The target is a bacterial protein of the HdeA/HdeB family, possibly a single domain of it. Its site spans a hydrophobic N-terminal helix, an exposed strand and an acidic helix near the C-terminus. The binder is an 82-residue minibinder.

Target sequence: MKSKILTGLLLAAISLPAYTATVRMMGAGNVTCKEWTQLRTSMEYFSVGNWVLGFLSSTAWNTGKDILSAKKADTLFGAVDEFCSKETDQSIADAAVELADQLLDKASTQ

Starting binder sequence: NPPPSSQGGYLEVTYGIPEEEARKLQLYLITVTLLAILEVEKNGGSEEEEAKAVKIILAAFEIVEREMRKLRRKYRKSKRKN

The two are predicted to dock like this:
Amino acid sequence: MKSKILTGLLLAAISLPAYTATVRMMGAGNVTCKEWTQLRTSMEYFSVGNWVLGFLSSTAWNTGKDILSAKKADTLFGAVDEFCSKETDQSIADAAVELADQLLDKASTQ
Amino acid sequence: NPPPSSQGGYLEVTYGIPEEEARKLQLYLITVTLLAILEVEKNGGSEEEEAKAVKIILAAFEIVEREMRKLRRKYRKSKRKN
């Protein structure tokens, strides 16, 4: 094999890492989806919603992908609503992770 | 019971990919890469054939990245802490 780029890609494929990590996620992301749905009927969801926006902003920052371009907060809160309607026992942090992954996947297929 | 405020508390999130699943993705990626390289060599190693192979290989890396995220979610464990 004569190509340096093809050799480099083969070495990268051979070197694919697999590892486990435990991290702490702090703040309003600990709120459950059931609680979120109840909060949505009042004005009390804003701090939890802002936590989600912060998580997504940090995702954009760390990945370098502008996943929030042309997005409005209300649209993102609707996506959290949809996740929480299906996963009532999960947390808002779980919803934020799923939403971040969906937005990253969408950016990759364009 | 009143809804919780956006007070303290945290999640401990453990994530990772079981070795068996990671090796399946690695095998897929290596296989696609090797087949693409062999096709380039079979066809004389032109810059056009090399560019095509690079596109195929990079698409496979993208698929693996996406599958790795799915697996990290599937095997993610989170525990609510106060």

All structures and binding effects here are model predictions, so experiments could show something different.

At the start, the binder's first strand pairs with the target's strand, its two helices lie against the hydrophobic helix, and its arginines face the acidic helix. Each round makes substitutions in the running best, the most favored binder so far. Substituted residues always belong to the binder, and target residues are marked as such.

Q: In round 1, what is the verdict on Val13 to Ile, Gln26 to Ile, Glu41 to Ala and Arg80 to Ile?

A: Strongly detrimental, by prediction. The variant has no reliable placement on the target, so its contacts are unknown. Previously, Val13 paired with target Val23, Glu41 grazed target Met1, and Gln26 and Arg80 hydrogen-bonded to target Ile14 and Asn30, respectively. Isoleucine side chains cannot form such bonds, which may contribute.

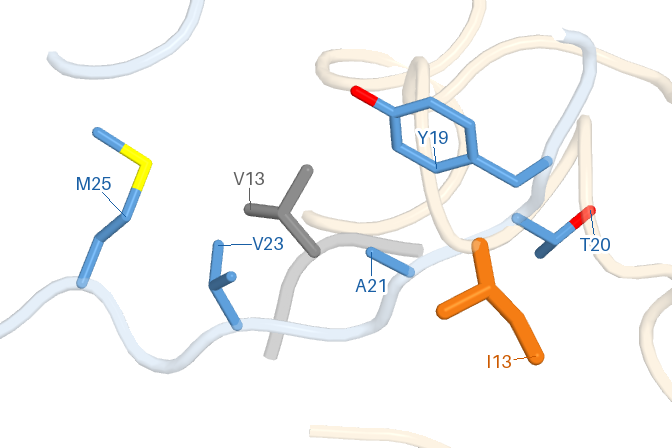
Val13 to Ile near target Ala21, Val23 and Met25, with the variant laid onto the earlier pose, the old side chain gray, the new one orange and target residues blue. In every panel, a dashed line is a polar contact in that particular model; only those that persist from model to model count as bonds in the text.

Q: In round 2, do Leu11 to Phe, Tyr15 to Asp, Phe61 to Val and Arg69 to Glu hurt binding?

A: Yes, they hurt predicted binding, and the pose is uncertain. Glu69 puts a negative charge where arginine formed salt bridges with target Asp101 and Asp105. Aromatic rings that rested on the target's strand (Tyr15) and hydrophobic helix (Phe61) also disappear, while strand position 11 grows bulkier. Any of these could be responsible.

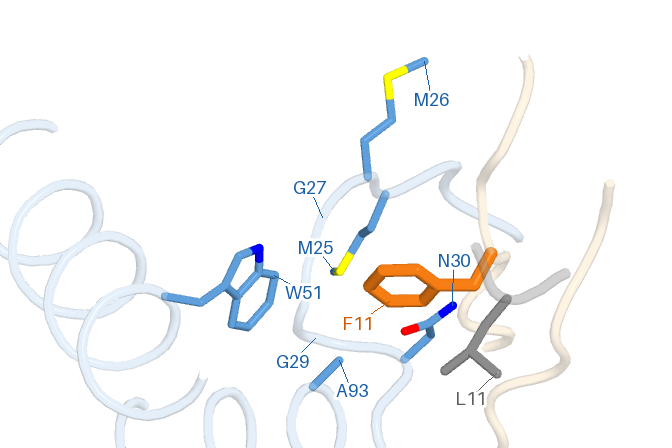
Leu11 to Phe near target Met25, Asn30 and Trp51.

Q: In round 3, is the Ala22 to Leu version a better binder than the running best?

A: No, they are predicted to be on par. Either side chain on the binder's first helix rests against target Ala18, so the extra bulk finds no new partner. Elsewhere, binder Tyr10 gains a hydrogen bond to target Arg24, while some packing is lost.

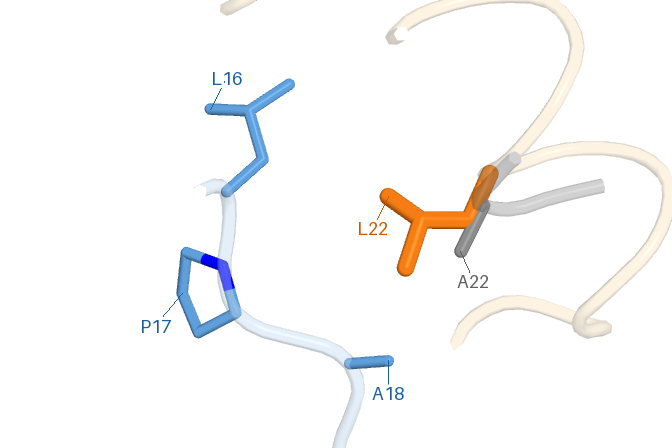
Ala22 to Leu beside target Leu16, Pro17 and Ala18.

Q: In round 4, can Val13 to Ile, Thr33 to Asp, Glu50 to Arg and Arg80 to Lys be regarded as beneficial?

A: No, they are predicted to be highly detrimental, and no dependable pose emerges. Asp33 brings a charge to where threonine touched target Leu10, and Arg50 reverses the charge of a residue that hydrogen-bonded to target Ser3. Both are plausible causes, though neither is isolated.

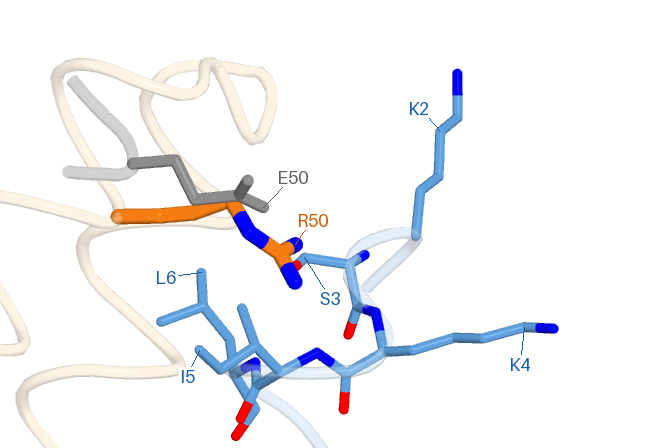
Glu50 to Arg near target Ser3 and Leu6, with the variant laid onto the earlier pose.

Q: In round 5, what is the verdict on Leu25 to Phe?

A: Neutral, by prediction. This first-helix position only brushes target Leu16 with either side chain, so it is probably too peripheral for a ring to help. Binder Val64 loses its contact with that leucine at no evident cost.

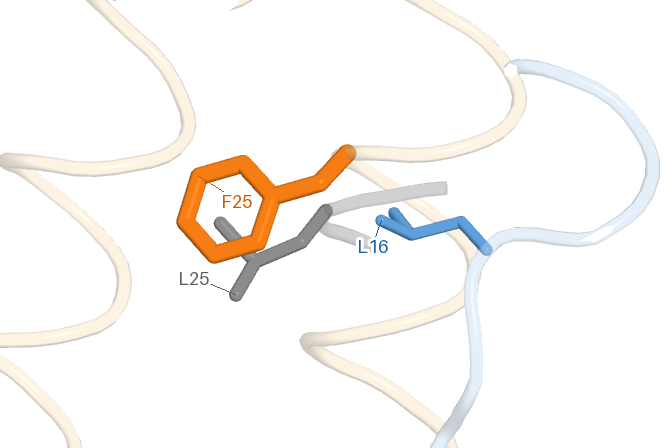
Leu25 to Phe beside target Leu16.

Q: In round 6, do Gly9 to Asp, Glu12 to Asp, Thr14 to Leu and Arg73 to Met hurt binding?

A: No, predicted binding is essentially unchanged. Asp9 gains a backbone hydrogen bond with target Gly27, and Asp12 a salt bridge with target Arg24. Meanwhile, Leu14 gives up the hydrogen bond to target Thr22, and Met73 the salt bridges to target Glu98 and Asp101. Gains and losses may cancel.

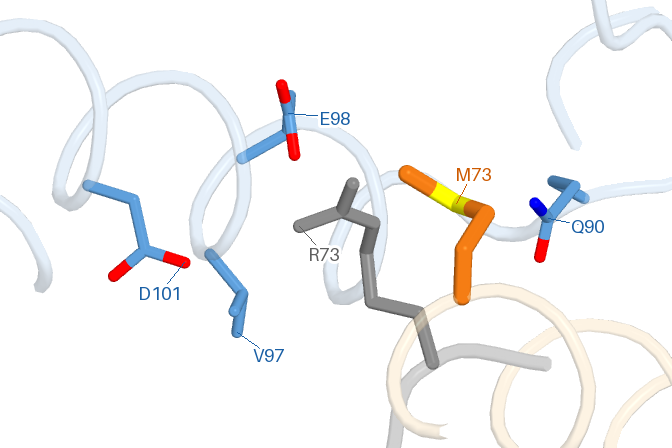
Arg73 to Met near target Val97, Glu98 and Asp101.

Q: In round 7, does Glu50 to Met make a better binder than the running best?

A: No, it is predicted to be poorer. Methionine, on the binder's second helix, still touches target Ser3 and Leu6 but loses glutamate's hydrogen bond to the serine. This suggests that the start of the target's helix suits an acidic partner.

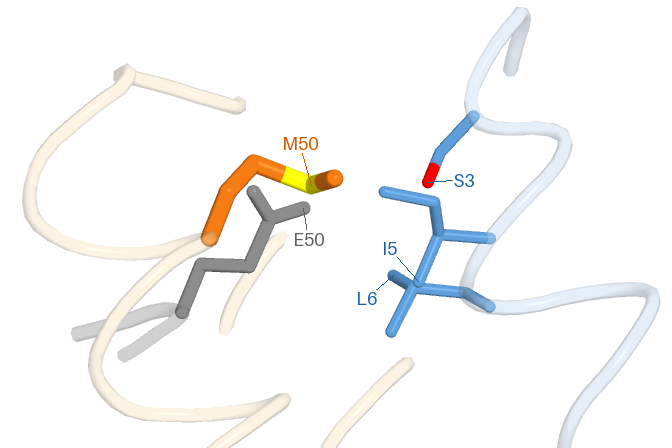
Glu50 to Met beside target Ser3, Ile5 and Leu6.

Q: In round 8, can Ile37 to Gln, Val64 to Asp, Arg66 to Glu and Arg69 to His be considered beneficial?

A: No, the computed effect is severely detrimental, and the variant cannot be placed reliably. Polar groups replace hydrophobic ones that met target Met1, Leu6 and Leu10 (from Ile37) and target Leu16 (from Val64). Positive charge facing the target's acidic helix is also removed, so both surfaces may be mismatched.

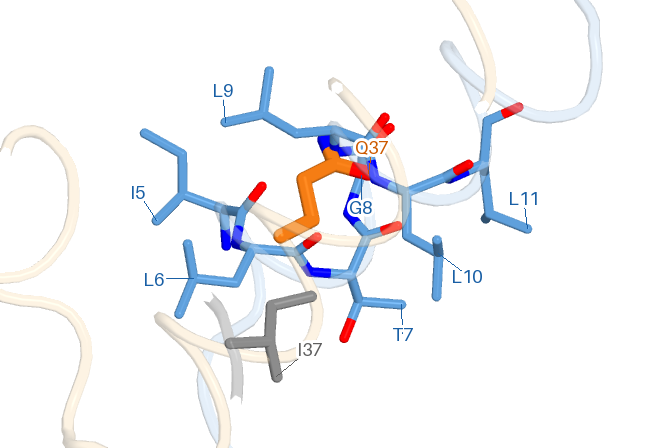
Ile37 to Gln near target Leu6, Leu9 and Leu10, with the variant laid onto the earlier pose.

Q: In round 9, what is the verdict on Pro4 to Tyr, Ala22 to Met, Thr33 to Met and Arg73 to Lys?

A: Detrimental, by prediction. Pro4 had no lasting contact, and Lys73 keeps its positive charge. The methionines might crowd target Ala18 and Leu10, which smaller residues touched before, but without a trustworthy pose the cause stays open.

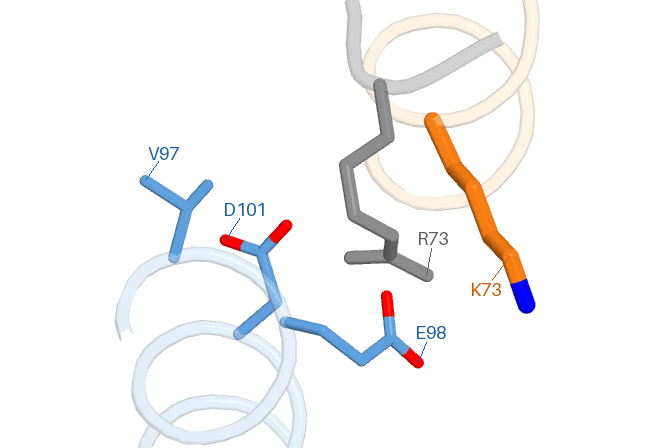
Arg73 to Lys near target Val97, Glu98 and Asp101.

Q: In round 10, does Gly16 to Asn hurt binding?

A: No, it greatly helps predicted binding, and this variant becomes the running best. Like glycine, asparagine at the end of the binder's first strand only grazes target Tyr19 and Thr20. However, binder Tyr15 now meets target Thr20 while leaving target Val23, and binder Ile17 and Glu19 settle against target Tyr19. Replacing flexible glycine may steady the backbone in a shape that positions these neighbors.

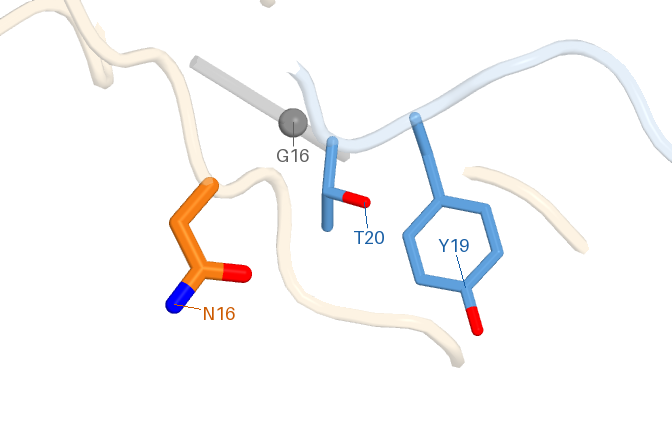
Gly16 to Asn beside target Tyr19 and Thr20, with the old binder laid onto the new pose.

Q: In round 11, is the Glu12 to Gln version better than the running best?

A: No, their predicted binding is comparable. Both side chains reach from the binder's first strand to target Thr22, a contact that apparently needs no charge. Binder Glu19 gains a hydrogen bond to target Tyr19 without evident benefit.

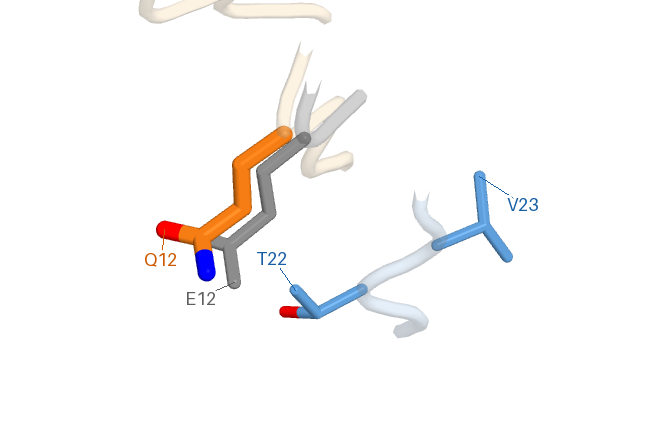
Glu12 to Gln beside target Thr22 and Val23.

Q: In round 12, can Ile30 to Phe, Thr33 to His, Ile57 to Leu and Arg73 to Ser be regarded as beneficial?

A: No, predicted binding falls sharply. Position 30 shifts from target Ala13 and Ile14 to target Leu10, and His33 hydrogen-bonds to that helix's backbone. Binder Leu34 and Ile37 lose target Leu10, suggesting that the rings disrupt a close fit. Leu57 still meets target Leu9, while Ser73 trades salt bridges for a hydrogen bond to target Asp101, another possible cost.

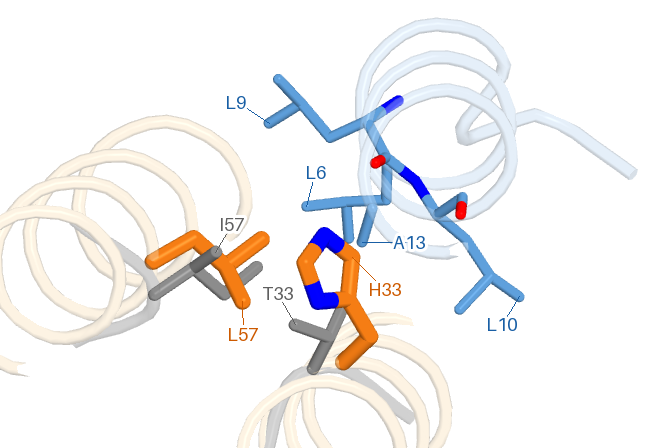
Thr33 to His and Ile57 to Leu near target Leu6, Leu9, Leu10 and Ala13.

Q: In round 13, what is the verdict on Val54 to Ala?

A: Neutral, by prediction. The smaller second-helix residue retreats from target Ile5 and Leu9, but binder Ala53 picks up target Leu6, perhaps compensating. Binder Glu50 also loses its hydrogen bond to target Ser3, so that bond alone may not explain round 7.

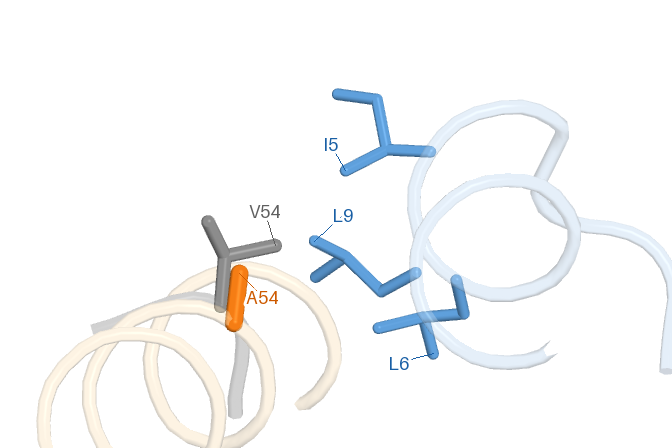
Val54 to Ala beside target Ile5, Leu6 and Leu9.

Q: In round 14, does Arg80 to Ser hurt binding?

A: No, computed binding hardly changes. Arginine, near the binder's C-terminus, hydrogen-bonded to target Asn30, touched target Thr32 and formed a salt bridge with target Glu35. Serine keeps none of this, so the contacts do not explain the result.

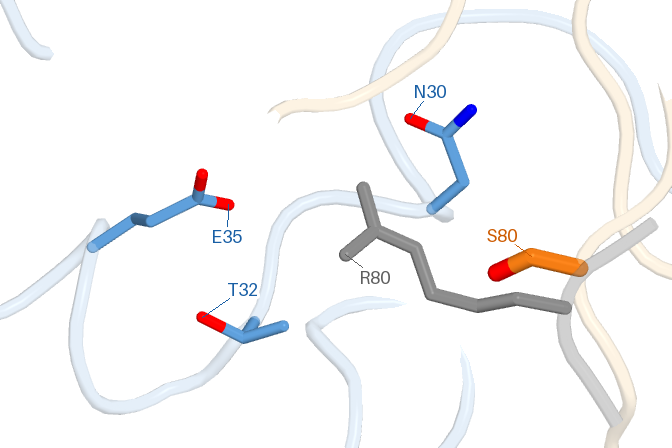
Arg80 to Ser near target Asn30, Thr32 and Glu35.

Q: In round 15, is the Arg76 to Lys version a better binder than the running best?

A: Yes, it is predicted to be better, and Lys76 joins Asn16 in the running best. Both side chains form a salt bridge from the binder's second strand to target Asp94. Elsewhere, binder Asn16 settles onto target Thr20, and binder Arg80 loosens its hold on target Asn30. These shifts offer no clear reason for the gain.

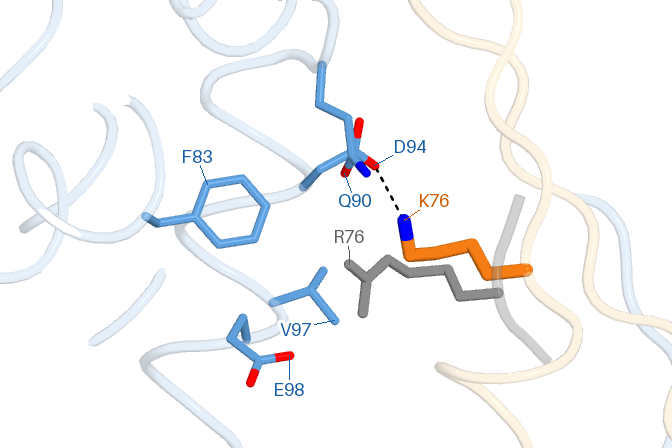
Arg76 to Lys near target Asp94, Val97 and Glu98.

Q: In round 16, can Pro3 to Ile, Glu19 to Gln, Val40 to Ser and Ile57 to Arg be considered beneficial?

A: No, they are predicted to be very detrimental. Positions 3, 40 and 57 lose target Leu39, Leu6 and Leu9, respectively, and Gln19 loses the hydrogen bond to target Tyr19. Offering serine and arginine to the target's leucine-rich helix is a likely problem, though the effects cannot be separated.

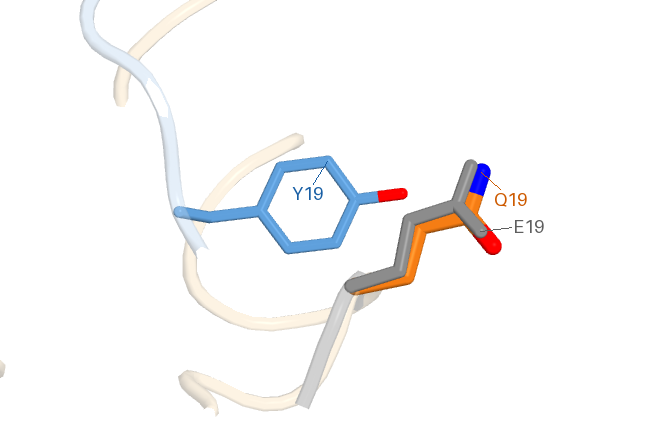
Glu19 to Gln beside target Tyr19.

Q: In round 17, what is the verdict on Ile30 to Asp?

A: Strongly detrimental, by prediction. Isoleucine on the binder's first helix nestled against target Ala13 and Ile14, whereas aspartate holds no stable contact. Binder Leu29, Leu34 and Ile37 also lose contacts along the hydrophobic helix. Burying a charge is costly, which probably explains why the disruption spreads.

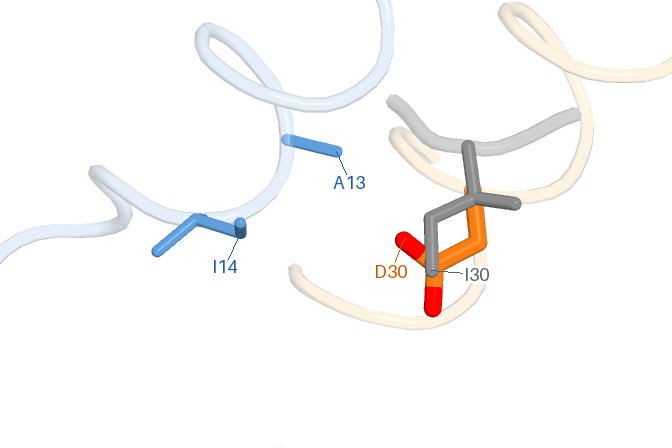
Ile30 to Asp beside target Ala13 and Ile14.

Q: In round 18, does Arg73 to Ile hurt binding?

A: No, modelled binding stays about level, and the substitution is not kept. This second-helix position loses its salt bridges to target Glu98 and Asp101, and now rests against target Val97 and Asp101. Binder Lys70 forms new salt bridges with target Asp101 and Asp105, which may balance the loss.

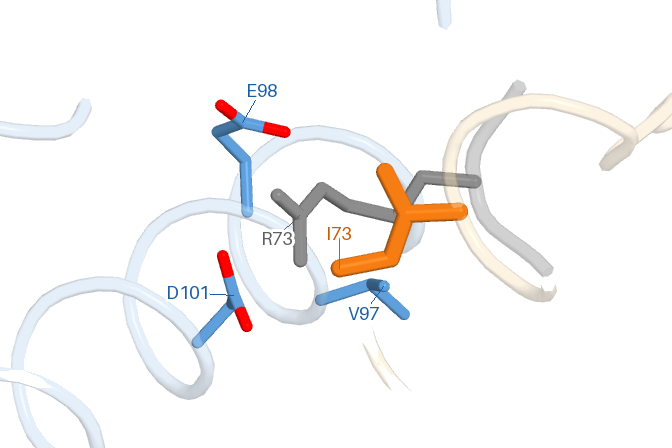
Arg73 to Ile near target Val97, Glu98 and Asp101.

Q: In round 19, do Glu19 to Lys, Glu21 to Leu, Arg73 to Ile and Ser78 to Thr make a better binder than the running best?

A: Yes, it is predicted to be better, and all four are kept. Lys19 touches target Leu16 and Tyr19, though without the earlier hydrogen bond. Thr78 retains a hydrogen bond to target Asp94 and adds packing there, Leu21 has no lasting contact, and Ile73 behaves as in round 18. Since Ile73 alone is neutral, the gain probably needs at least one of the others.

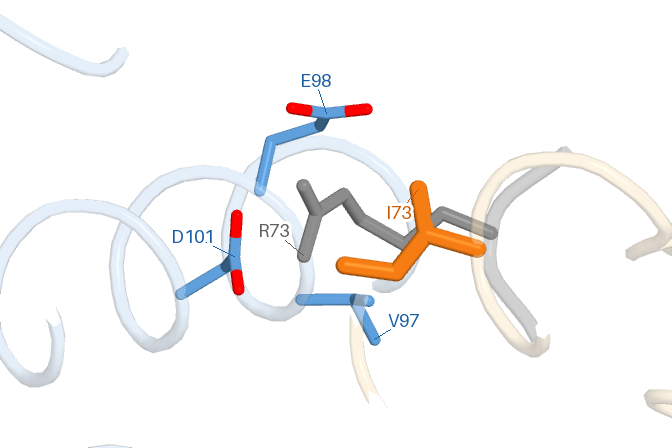
Arg73 to Ile in the combined variant, near target Val97, Glu98 and Asp101.

The overall best carries Gly16 to Asn, Glu19 to Lys, Glu21 to Leu, Arg73 to Ile, Arg76 to Lys and Ser78 to Thr. It is predicted to bind far better than the start, with a confidently modelled interface.

Final binder sequence: NPPPSSQGGYLEVTYNIPKELARKLQLYLITVTLLAILEVEKNGGSEEEEAKAVKIILAAFEIVEREMRKLRIKYKKTKRKN

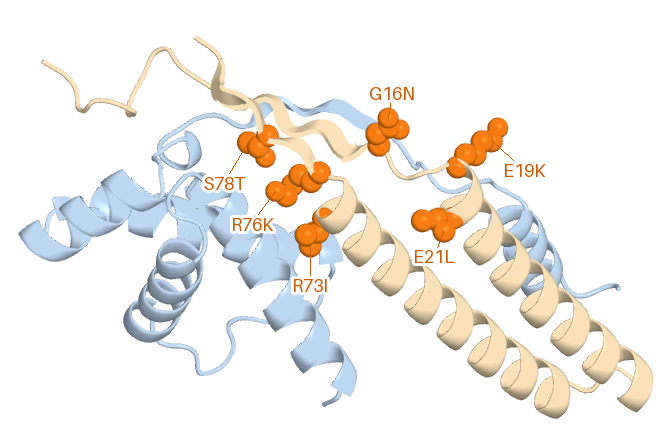
The final complex, with the target pale blue, the binder pale orange and side chains that differ from the start as orange spheres.

Against the target's hydrophobic helix, the predictions favor closely fitting, uncharged side chains: binder Leu29, Ile30, Thr33, Leu34, Ile37, Val40, Ile57 and Phe61. The evidence is clearest for Ile30, the only one changed alone. At the edges, binder Gln26 and Glu50 supply hydrogen bonds, and glutamate is favored over methionine at position 50.

Along the target's strand, the favored design pairs its backbone through Leu11, Val13, Tyr15 and Ile17. Asparagine in place of binder Gly16 gives the largest predicted gain, possibly by arranging its neighbors around target Tyr19 and Thr20.

Opposite the acidic helix, the predictions favor a positive face, with binder Arg69 and Lys70 meeting target Asp101 and Asp105, and lysine at binder position 76 meeting target Asp94. Binder positions 73 and 80 can each do without arginine. Above all, the predictions argue against a charge like Asp30 in the hydrophobic face. Combined substitutions also suggest avoiding added polar groups or bulky rings there, and acidic residues opposite the target's acidic helix.